Nanobody variants against a cyanobacterial acyltransferase

The starting design was a 126-residue nanobody that sat against an acyltransferase from Cyanophyceae mainly through its CDR3 loop. Every verdict on binding here rests on scoring predicted interfaces, and neither structures nor outcomes were measured. Numbering is sequential along each chain and follows no antibody scheme.

Target sequence: METKEKIEFAGLPLAVYREIAAHLRQVEGVEVSLIPQTSQEFDYNQSQVGGLWIEYTSSSNLQSRQRVRQILTYYQSQLKDKV

Starting design: EVQLLESGGGEVQPGGSLRLSCAASGFTFSYYYMSWYRQAPGKQREWVSTISDSGSTNYAESVKGRFTISRDNAKNTLYLQMSSLRAEDTAVYYCAAGGLFKIYTSSGVSFLWTYWGQGTLVTVKP

Predicted starting complex, target first:
């Protein structure tokens, strides 16, 4: 059973990562850590990339994992439609 | 409203060919990665093939050389050309759209698929 996942989205602003993290933390048994920007990469990479570590504790269940996927799916669709 | 509608499934003999289509609406098709998945009875859904927004393709090892994914952005349609079909290809085939979020686990990297179709059944008669 996977207990830890990294979520990455190229070009997502830090403020949006913080918003997603706040929503994910509301799910029972889910802990979220922001991954710091790795470097100031100029022109050679897409936008500055952070990420999220999602960790499922022993109090999580199948519904917790489904809810995490629902939240991520919501944000993905909102970002695609707004670009 | 977003819709993905698969078609082209049916019964076919071993060694035969089918072409699956997935008609997309309600989103900007050309911006999305598109993918095919399949689910055989009693099995977990498995990845088949992905095509990027720029047209780059990738295939599961079990279908490489037999299946070809393609897209027509003018028609908002994804295709899967299947040839040399085998009994193990029997499954419900689903198309999916997404590809922005990458999910990293101990078993590898996958994409988050935002939209899924209802599926089309492919049966390869023994």
């Amino acid at each position: 059973m996977e207990t830890k996942e990294k979520i990455e989205f190229a070009g997502l602003p830090l403020a949006v990562y913080r918003e997603i993290a706040a929503h994910l933390r509301q799910v029972e048994g889910v802990e979220v850590s922001l991954i710091p920007q790795t470097s100031q990469e100029f022109d050679y990479n897409q936008s500055q990339v952070g990420g999220l570590w999602i960790e499922y504790t022993s109090s999580s269940n199948l519904q917790s994992r489904q809810r995490v996927r629902q939240i991520l799916t919501y944000y993905q669709s909102q970002l695609k439609d707004k670009v | 409203e977003v819709q993905l509608l698969e078609s082209g499934g049916g019964e076919v003999q071993p060694g035969g060919s089918l072409r699956l289509s997935c008609a997309a609406s309600g989103f900007t098709f050309s911006y999305y990665y598109m993918s095919w998945y399949r689910q055989a009875p009693g099995k977990q859904r498995e990845w088949v093939s992905t095509i990027s927004d720029s047209g780059s393709t990738n295939y599961a090892e079990s279908v490489k050389g037999r299946f070809t994914i393609s897209r027509d952005n003018a028609k908002n349609t994804l295709y899967l050309q299947m040839s040399s079909l085998r009994a193990e290809d029997t499954a419900v085939y689903y198309c999916a759209a997404g590809g922005l979020f990458k999910i990293y686990t101990s078993s590898g990297v996958s994409f988050l698929w935002t939209y899924w179709g209802q599926g089309t059944l492919v049966t390869v008669k023994p």

Binder Lys102 and Tyr104 paired backbone to backbone with target strand residues Glu8 and Lys6, while binder Thr105 and Ser106 reached target Glu2. Binder Phe101 lay among the target's Ile7, Phe9, Ile20, Leu72 and Tyr75. Target Gln76, on a helix, hydrogen-bonded to several CDR3 residues, and binder Tyr31 and Tyr32 in CDR1 met Lys80 in the target's C-terminal loop.

1. Phe101Ser with Ile103His scored below the starting design. Phe101 had filled a hydrophobic patch, and Ile103 had rested against target Glu5, Ile7 and Arg69. The variant could not be placed reliably. Lost nonpolar packing was a likely cause, though the two substitutions were not separated.

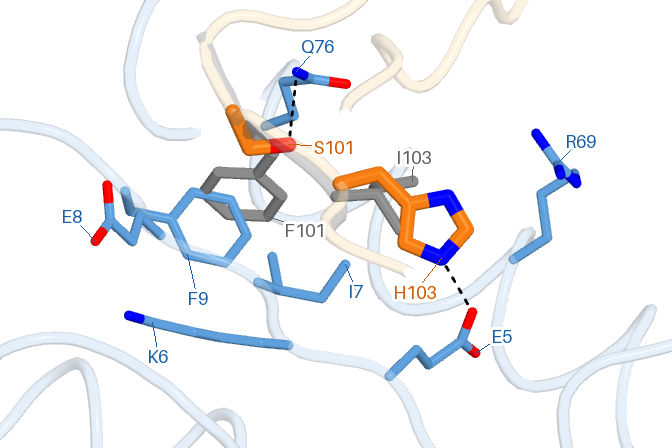
Phe101Ser and Ile103His near target Ile7, Phe9 and Arg69, with old side chains gray, new ones orange and target residues blue. These views use one predicted model apiece and draw its polar contacts as dashes; the discussion ignores those that don't recur across predictions.

2. Lys102Trp and Tyr115Asn together were expected to hurt. Lys102 had held target Glu8 through its backbone, and Tyr115 had only grazed target Ser77. No dependable pose emerged, but removing a positive charge beside a glutamate may have contributed.

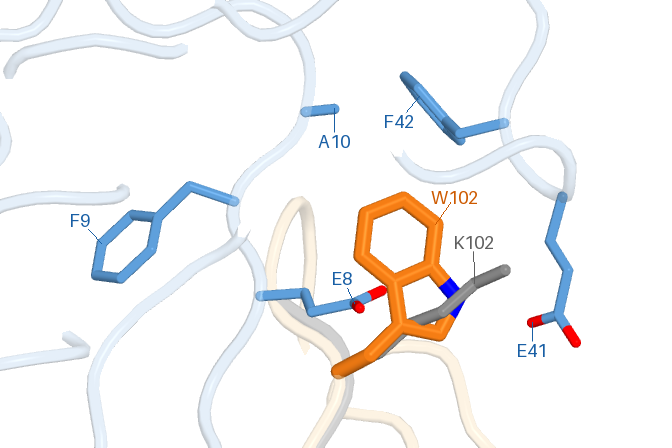
Lys102Trp beside target Glu8, Phe9 and Glu41.

3. With Phe101Tyr and Leu112Trp, the modelled interaction got weaker. Both original side chains had leaned on target Leu72 and Gln76. An added hydroxyl in a nonpolar site or a bulky indole against the helix could have spoiled the fit, although the new arrangement was too uncertain to tell.

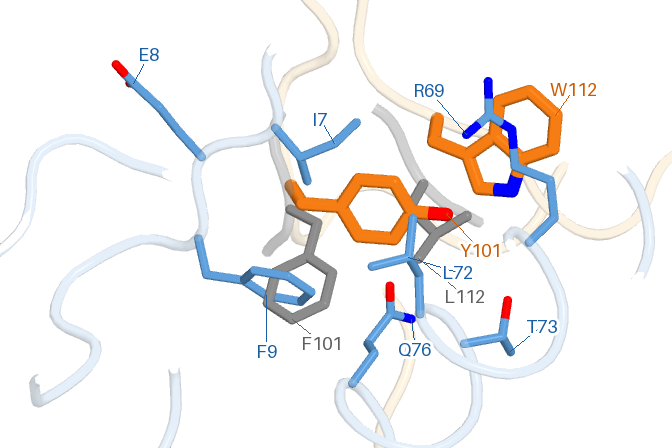
Phe101Tyr and Leu112Trp with target Phe9, Leu72 and Gln76.

4. Leu100Gly plus Thr114Asp scored level with the working design, still the starting sequence, and was not kept. Gly100 gave up packing against target Phe9, Gln76 and Lys80 but retained the backbone hydrogen bond to Gln76, and Asp114 preserved threonine's contacts. Binder Asp53 gained a salt bridge to target Lys80, and binder Gly99 a backbone bond to target Gln76, perhaps offsetting the loss.

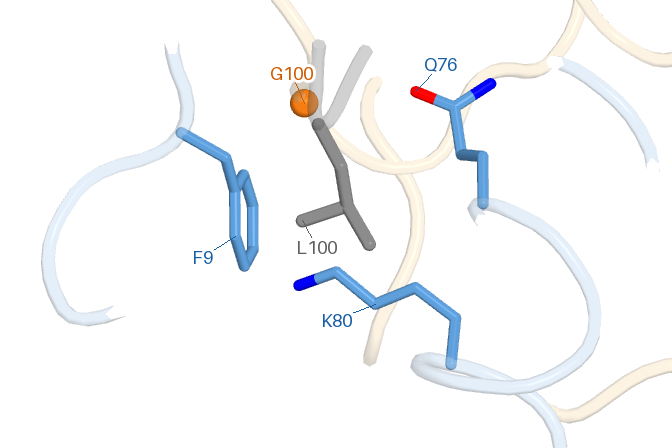
Leu100Gly beside target Phe9, Gln76 and Lys80.

5. Trp113Val underperformed in silico. The tryptophan had scarcely reached target Gln76, so direct contacts did not explain the result, and the variant had no trustworthy placement. The large ring may have supported the shape of CDR3.

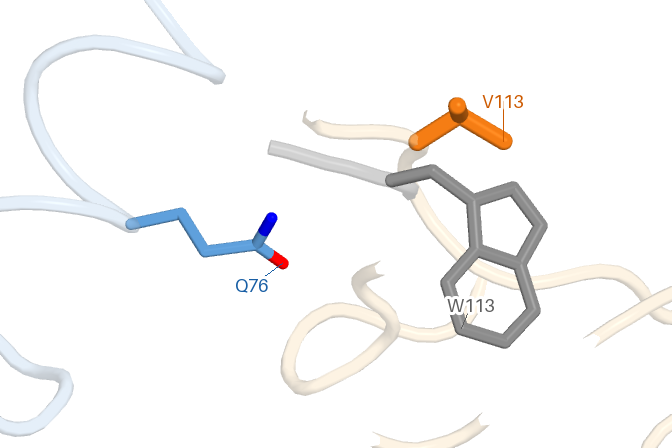
Trp113Val near target Gln76.

6. Thr114Tyr was expected to reduce affinity. Threonine had sat against target Thr73 and hydrogen-bonded to target Gln76. The new contacts were unresolved, but an aromatic ring was plausibly too large for this spot beside the helix.

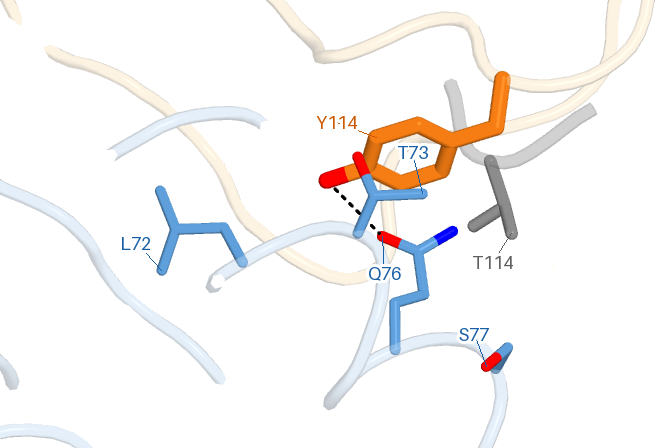
Thr114Tyr with target Thr73, Gln76 and Ser77.

7. Gly98Tyr combined with Leu100Tyr scored below the working design. Gly98 had lain at the fringe of target Gln76, while Leu100 had touched target Phe9, Gln76 and Lys80. Two added rings may have crowded the loop, though the model offered no firm pose to confirm it.

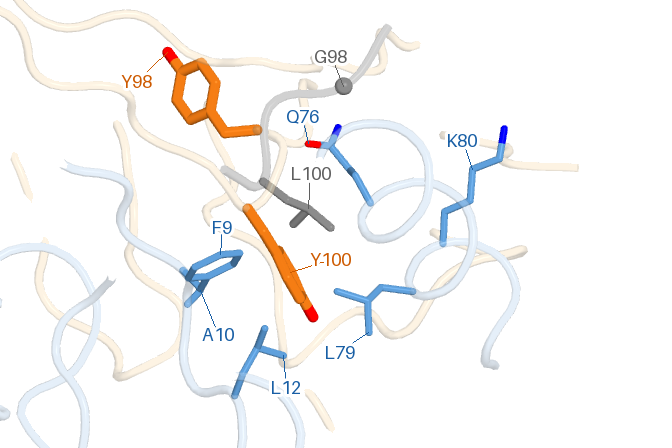
Gly98Tyr and Leu100Tyr near target Phe9, Gln76 and Lys80.

8. Gly99Asn weakened the modelled interaction. Glycine had made only glancing contact with target Gln76, and the variant's position on the target was uncertain. The contacts left the cause unexplained.

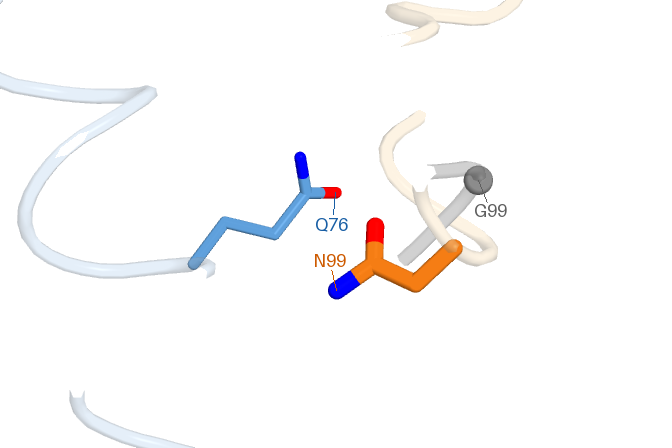
Gly99Asn next to target Gln76.

9. Tyr31Met left predicted binding about the same and was not carried forward. A backbone hydrogen bond to target Lys80 gave way to packing against the same residue, suggesting that the aromatic ring was dispensable.

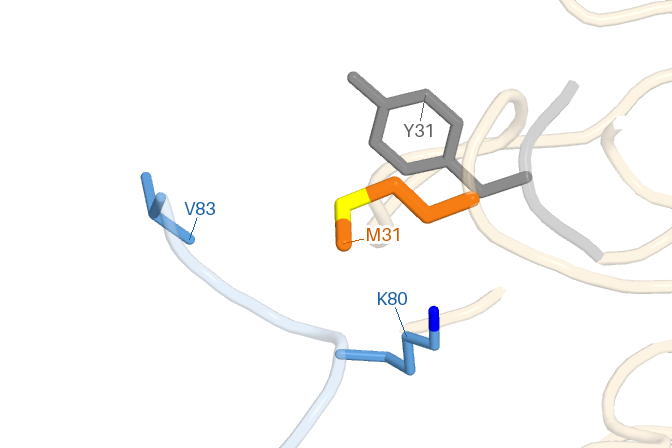
Tyr31Met with target Lys80 and Val83.

10. Pairing Ile103Lys with Thr105Asn was expected to hurt. Ile103 had contacted target Glu5, Ile7 and Arg69, and Thr105 had lain against target Glu2 and Glu5. Lysine would put a positive charge near that arginine, but without a settled pose or separate tests, neither substitution could be blamed.

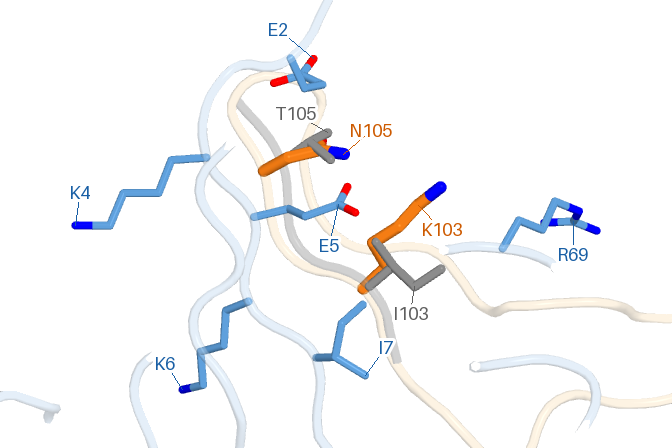
Ile103Lys and Thr105Asn among target Glu2, Glu5, Ile7 and Arg69.

11. Tyr104Asn scored below the working design. Besides its backbone pairing, tyrosine had lain across target Lys6 and Glu8 and hydrogen-bonded to the glutamate. The variant could not be positioned with confidence, but asparagine was probably too short to cover that face of the strand.

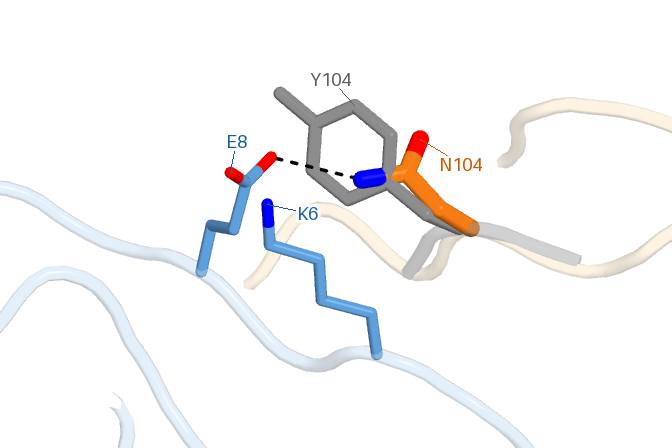
Tyr104Asn beside target Lys6 and Glu8.

12. Tyr31Arg with Thr114Asp made little difference in silico, and the working design stood. Arg31 added a hydrogen bond to the backbone of target Leu79. Asp114 kept the bond to target Gln76, and its packing shifted there from target Thr73.

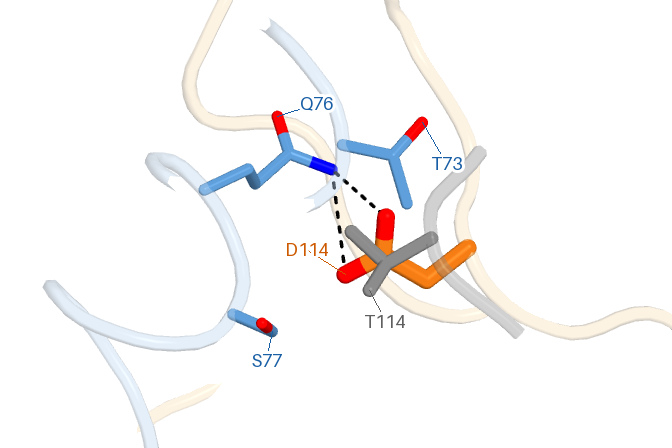
Thr114Asp with target Thr73, Gln76 and Ser77.

13. Phe101Gln and Lys102Asn were together expected to reduce affinity. Polar amides replaced both the ring in the target's hydrophobic patch and the lysine beside target Glu8. No reliable complex was predicted. The result fitted a need for phenylalanine at binder position 101, though that residue was never changed alone.

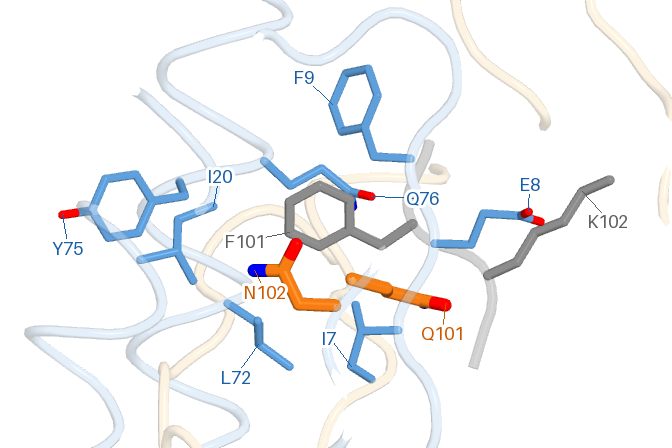
Phe101Gln and Lys102Asn, laid onto the earlier design's pose, near target Ile7, Glu8, Phe9 and Leu72.

14. Tyr31Arg with Thr114Asn outperformed the working design in silico and replaced it. Asn114 kept the hydrogen bond to target Gln76 and added one to the backbone of target Thr73. Arg31 bonded to the backbones of target Leu79 and Lys80, and binder Tyr32 gained a bond to target Asp81. This variant differed from variant 12 only at position 114, so asparagine made the difference when Arg31 was present. A likely reason was that its amide can donate a hydrogen bond to a backbone carbonyl, which a charged aspartate cannot.

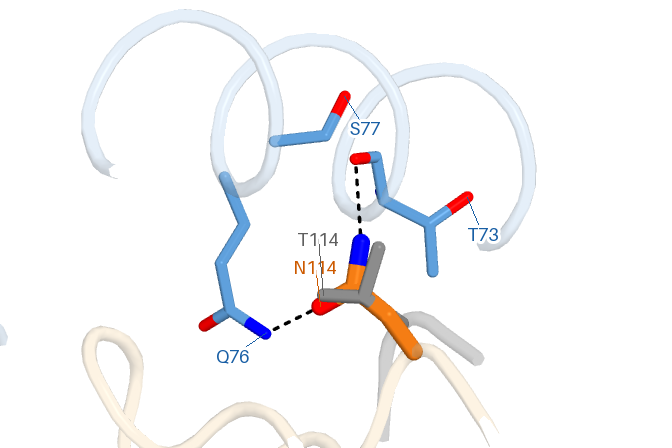
Thr114Asn with target Thr73, Gln76 and Ser77.

15. Gly99Arg plus Leu100Gly made the modelled interaction stronger, and both joined the working design. Where glycine had hardly reached the target, Arg99 lay along target Gln76 and Leu79, hydrogen-bonded to both and formed a salt bridge with target Asp81. Gly100 lost leucine's packing but kept its backbone bond to target Gln76, while CDR1 gave up some contact with target Lys80. The level result in variant 4, which also carried Leu100Gly, hinted that arginine supplied the gain, but it may have needed the room that glycine left.

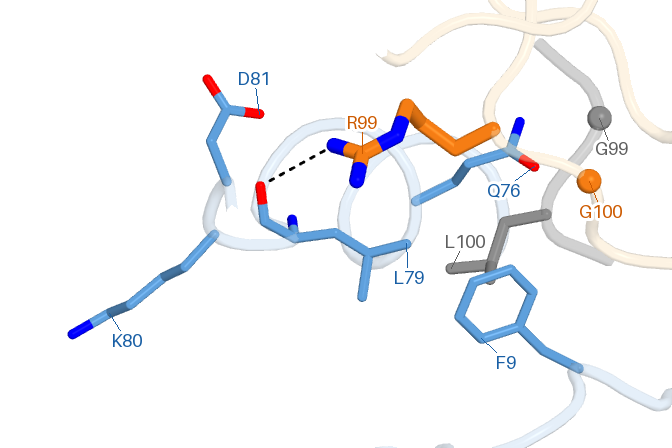
Gly99Arg and Leu100Gly near target Gln76, Leu79 and Asp81.

16. Thr28Gln with Asn114Arg scored far below the working design. Gln28 touched target Asp81 and Lys82 but lost threonine's hydrogen bond to the aspartate. Arg114 bonded to the backbones of target Gln76 and Ser77, abandoning target Thr73, and binder Gly100 and Phe101 both lost their backbone bonds to target Gln76. The long arginine may have displaced CDR3 from the helix, although its effect was not isolated.

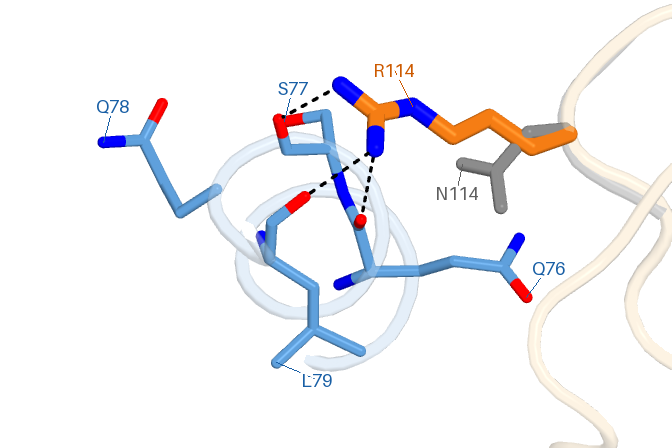
Asn114Arg near target Gln76 and Ser77, with the old binder laid onto the new pose.

17. Arg31Asp was expected to enhance affinity and was kept. Like arginine, Asp31 lay against target Lys82 and bonded to its backbone, although it brought a like charge close to target Asp81. Binder Asp53 gained a salt bridge with target Lys82, and binder Arg99 traded its bridge to target Asp81 for a bond to the backbone of target Lys80. A more acidic surface around Lys82 apparently outweighed these costs.

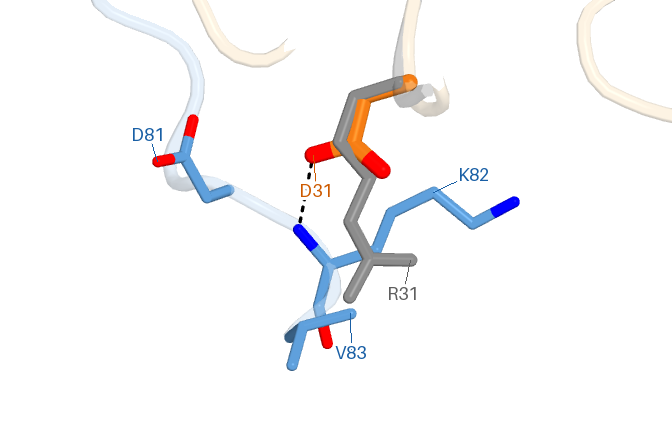
Arg31Asp beside target Asp81, Lys82 and Val83.

Variant 17 was the best overall, carrying Tyr31Asp, Gly99Arg, Leu100Gly and Thr114Asn relative to the start. It scored far above the starting design, and its interface was predicted with confidence.

Final design: EVQLLESGGGEVQPGGSLRLSCAASGFTFSDYYMSWYRQAPGKQREWVSTISDSGSTNYAESVKGRFTISRDNAKNTLYLQMSSLRAEDTAVYYCAAGRGFKIYTSSGVSFLWNYWGQGTLVTVKP

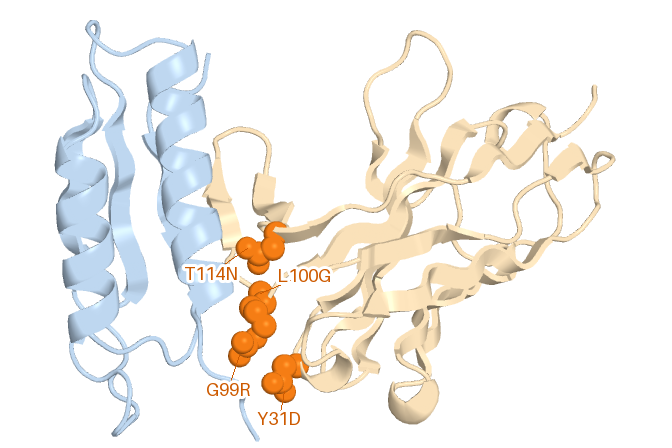
The whole final complex, with the target pale blue, the binder pale orange and side chains that differ from the start as orange spheres.

The predictions favored a binder whose CDR3 pairs with the target strand at Lys6 and Glu8 and surrounds target Gln76 with hydrogen bonds, from binder positions 99, 100, 101, 112 and 114. They supported keeping the binder's aromatic Tyr104 and Trp113 and, on the weaker evidence of paired substitutions, its hydrophobic Phe101, Ile103 and Leu112. At binder position 114 they preferred a compact amide that could reach the helix backbone. Toward the target's C-terminal loop they favored binder Arg99 with Gly100, and the acidic binder pair Asp31 and Asp53 around target Lys82. The binder changes they argued against were polar replacements at 101 and 103, asparagine at 99 or 104, tyrosines at 98 and 100 together, and large side chains at 114.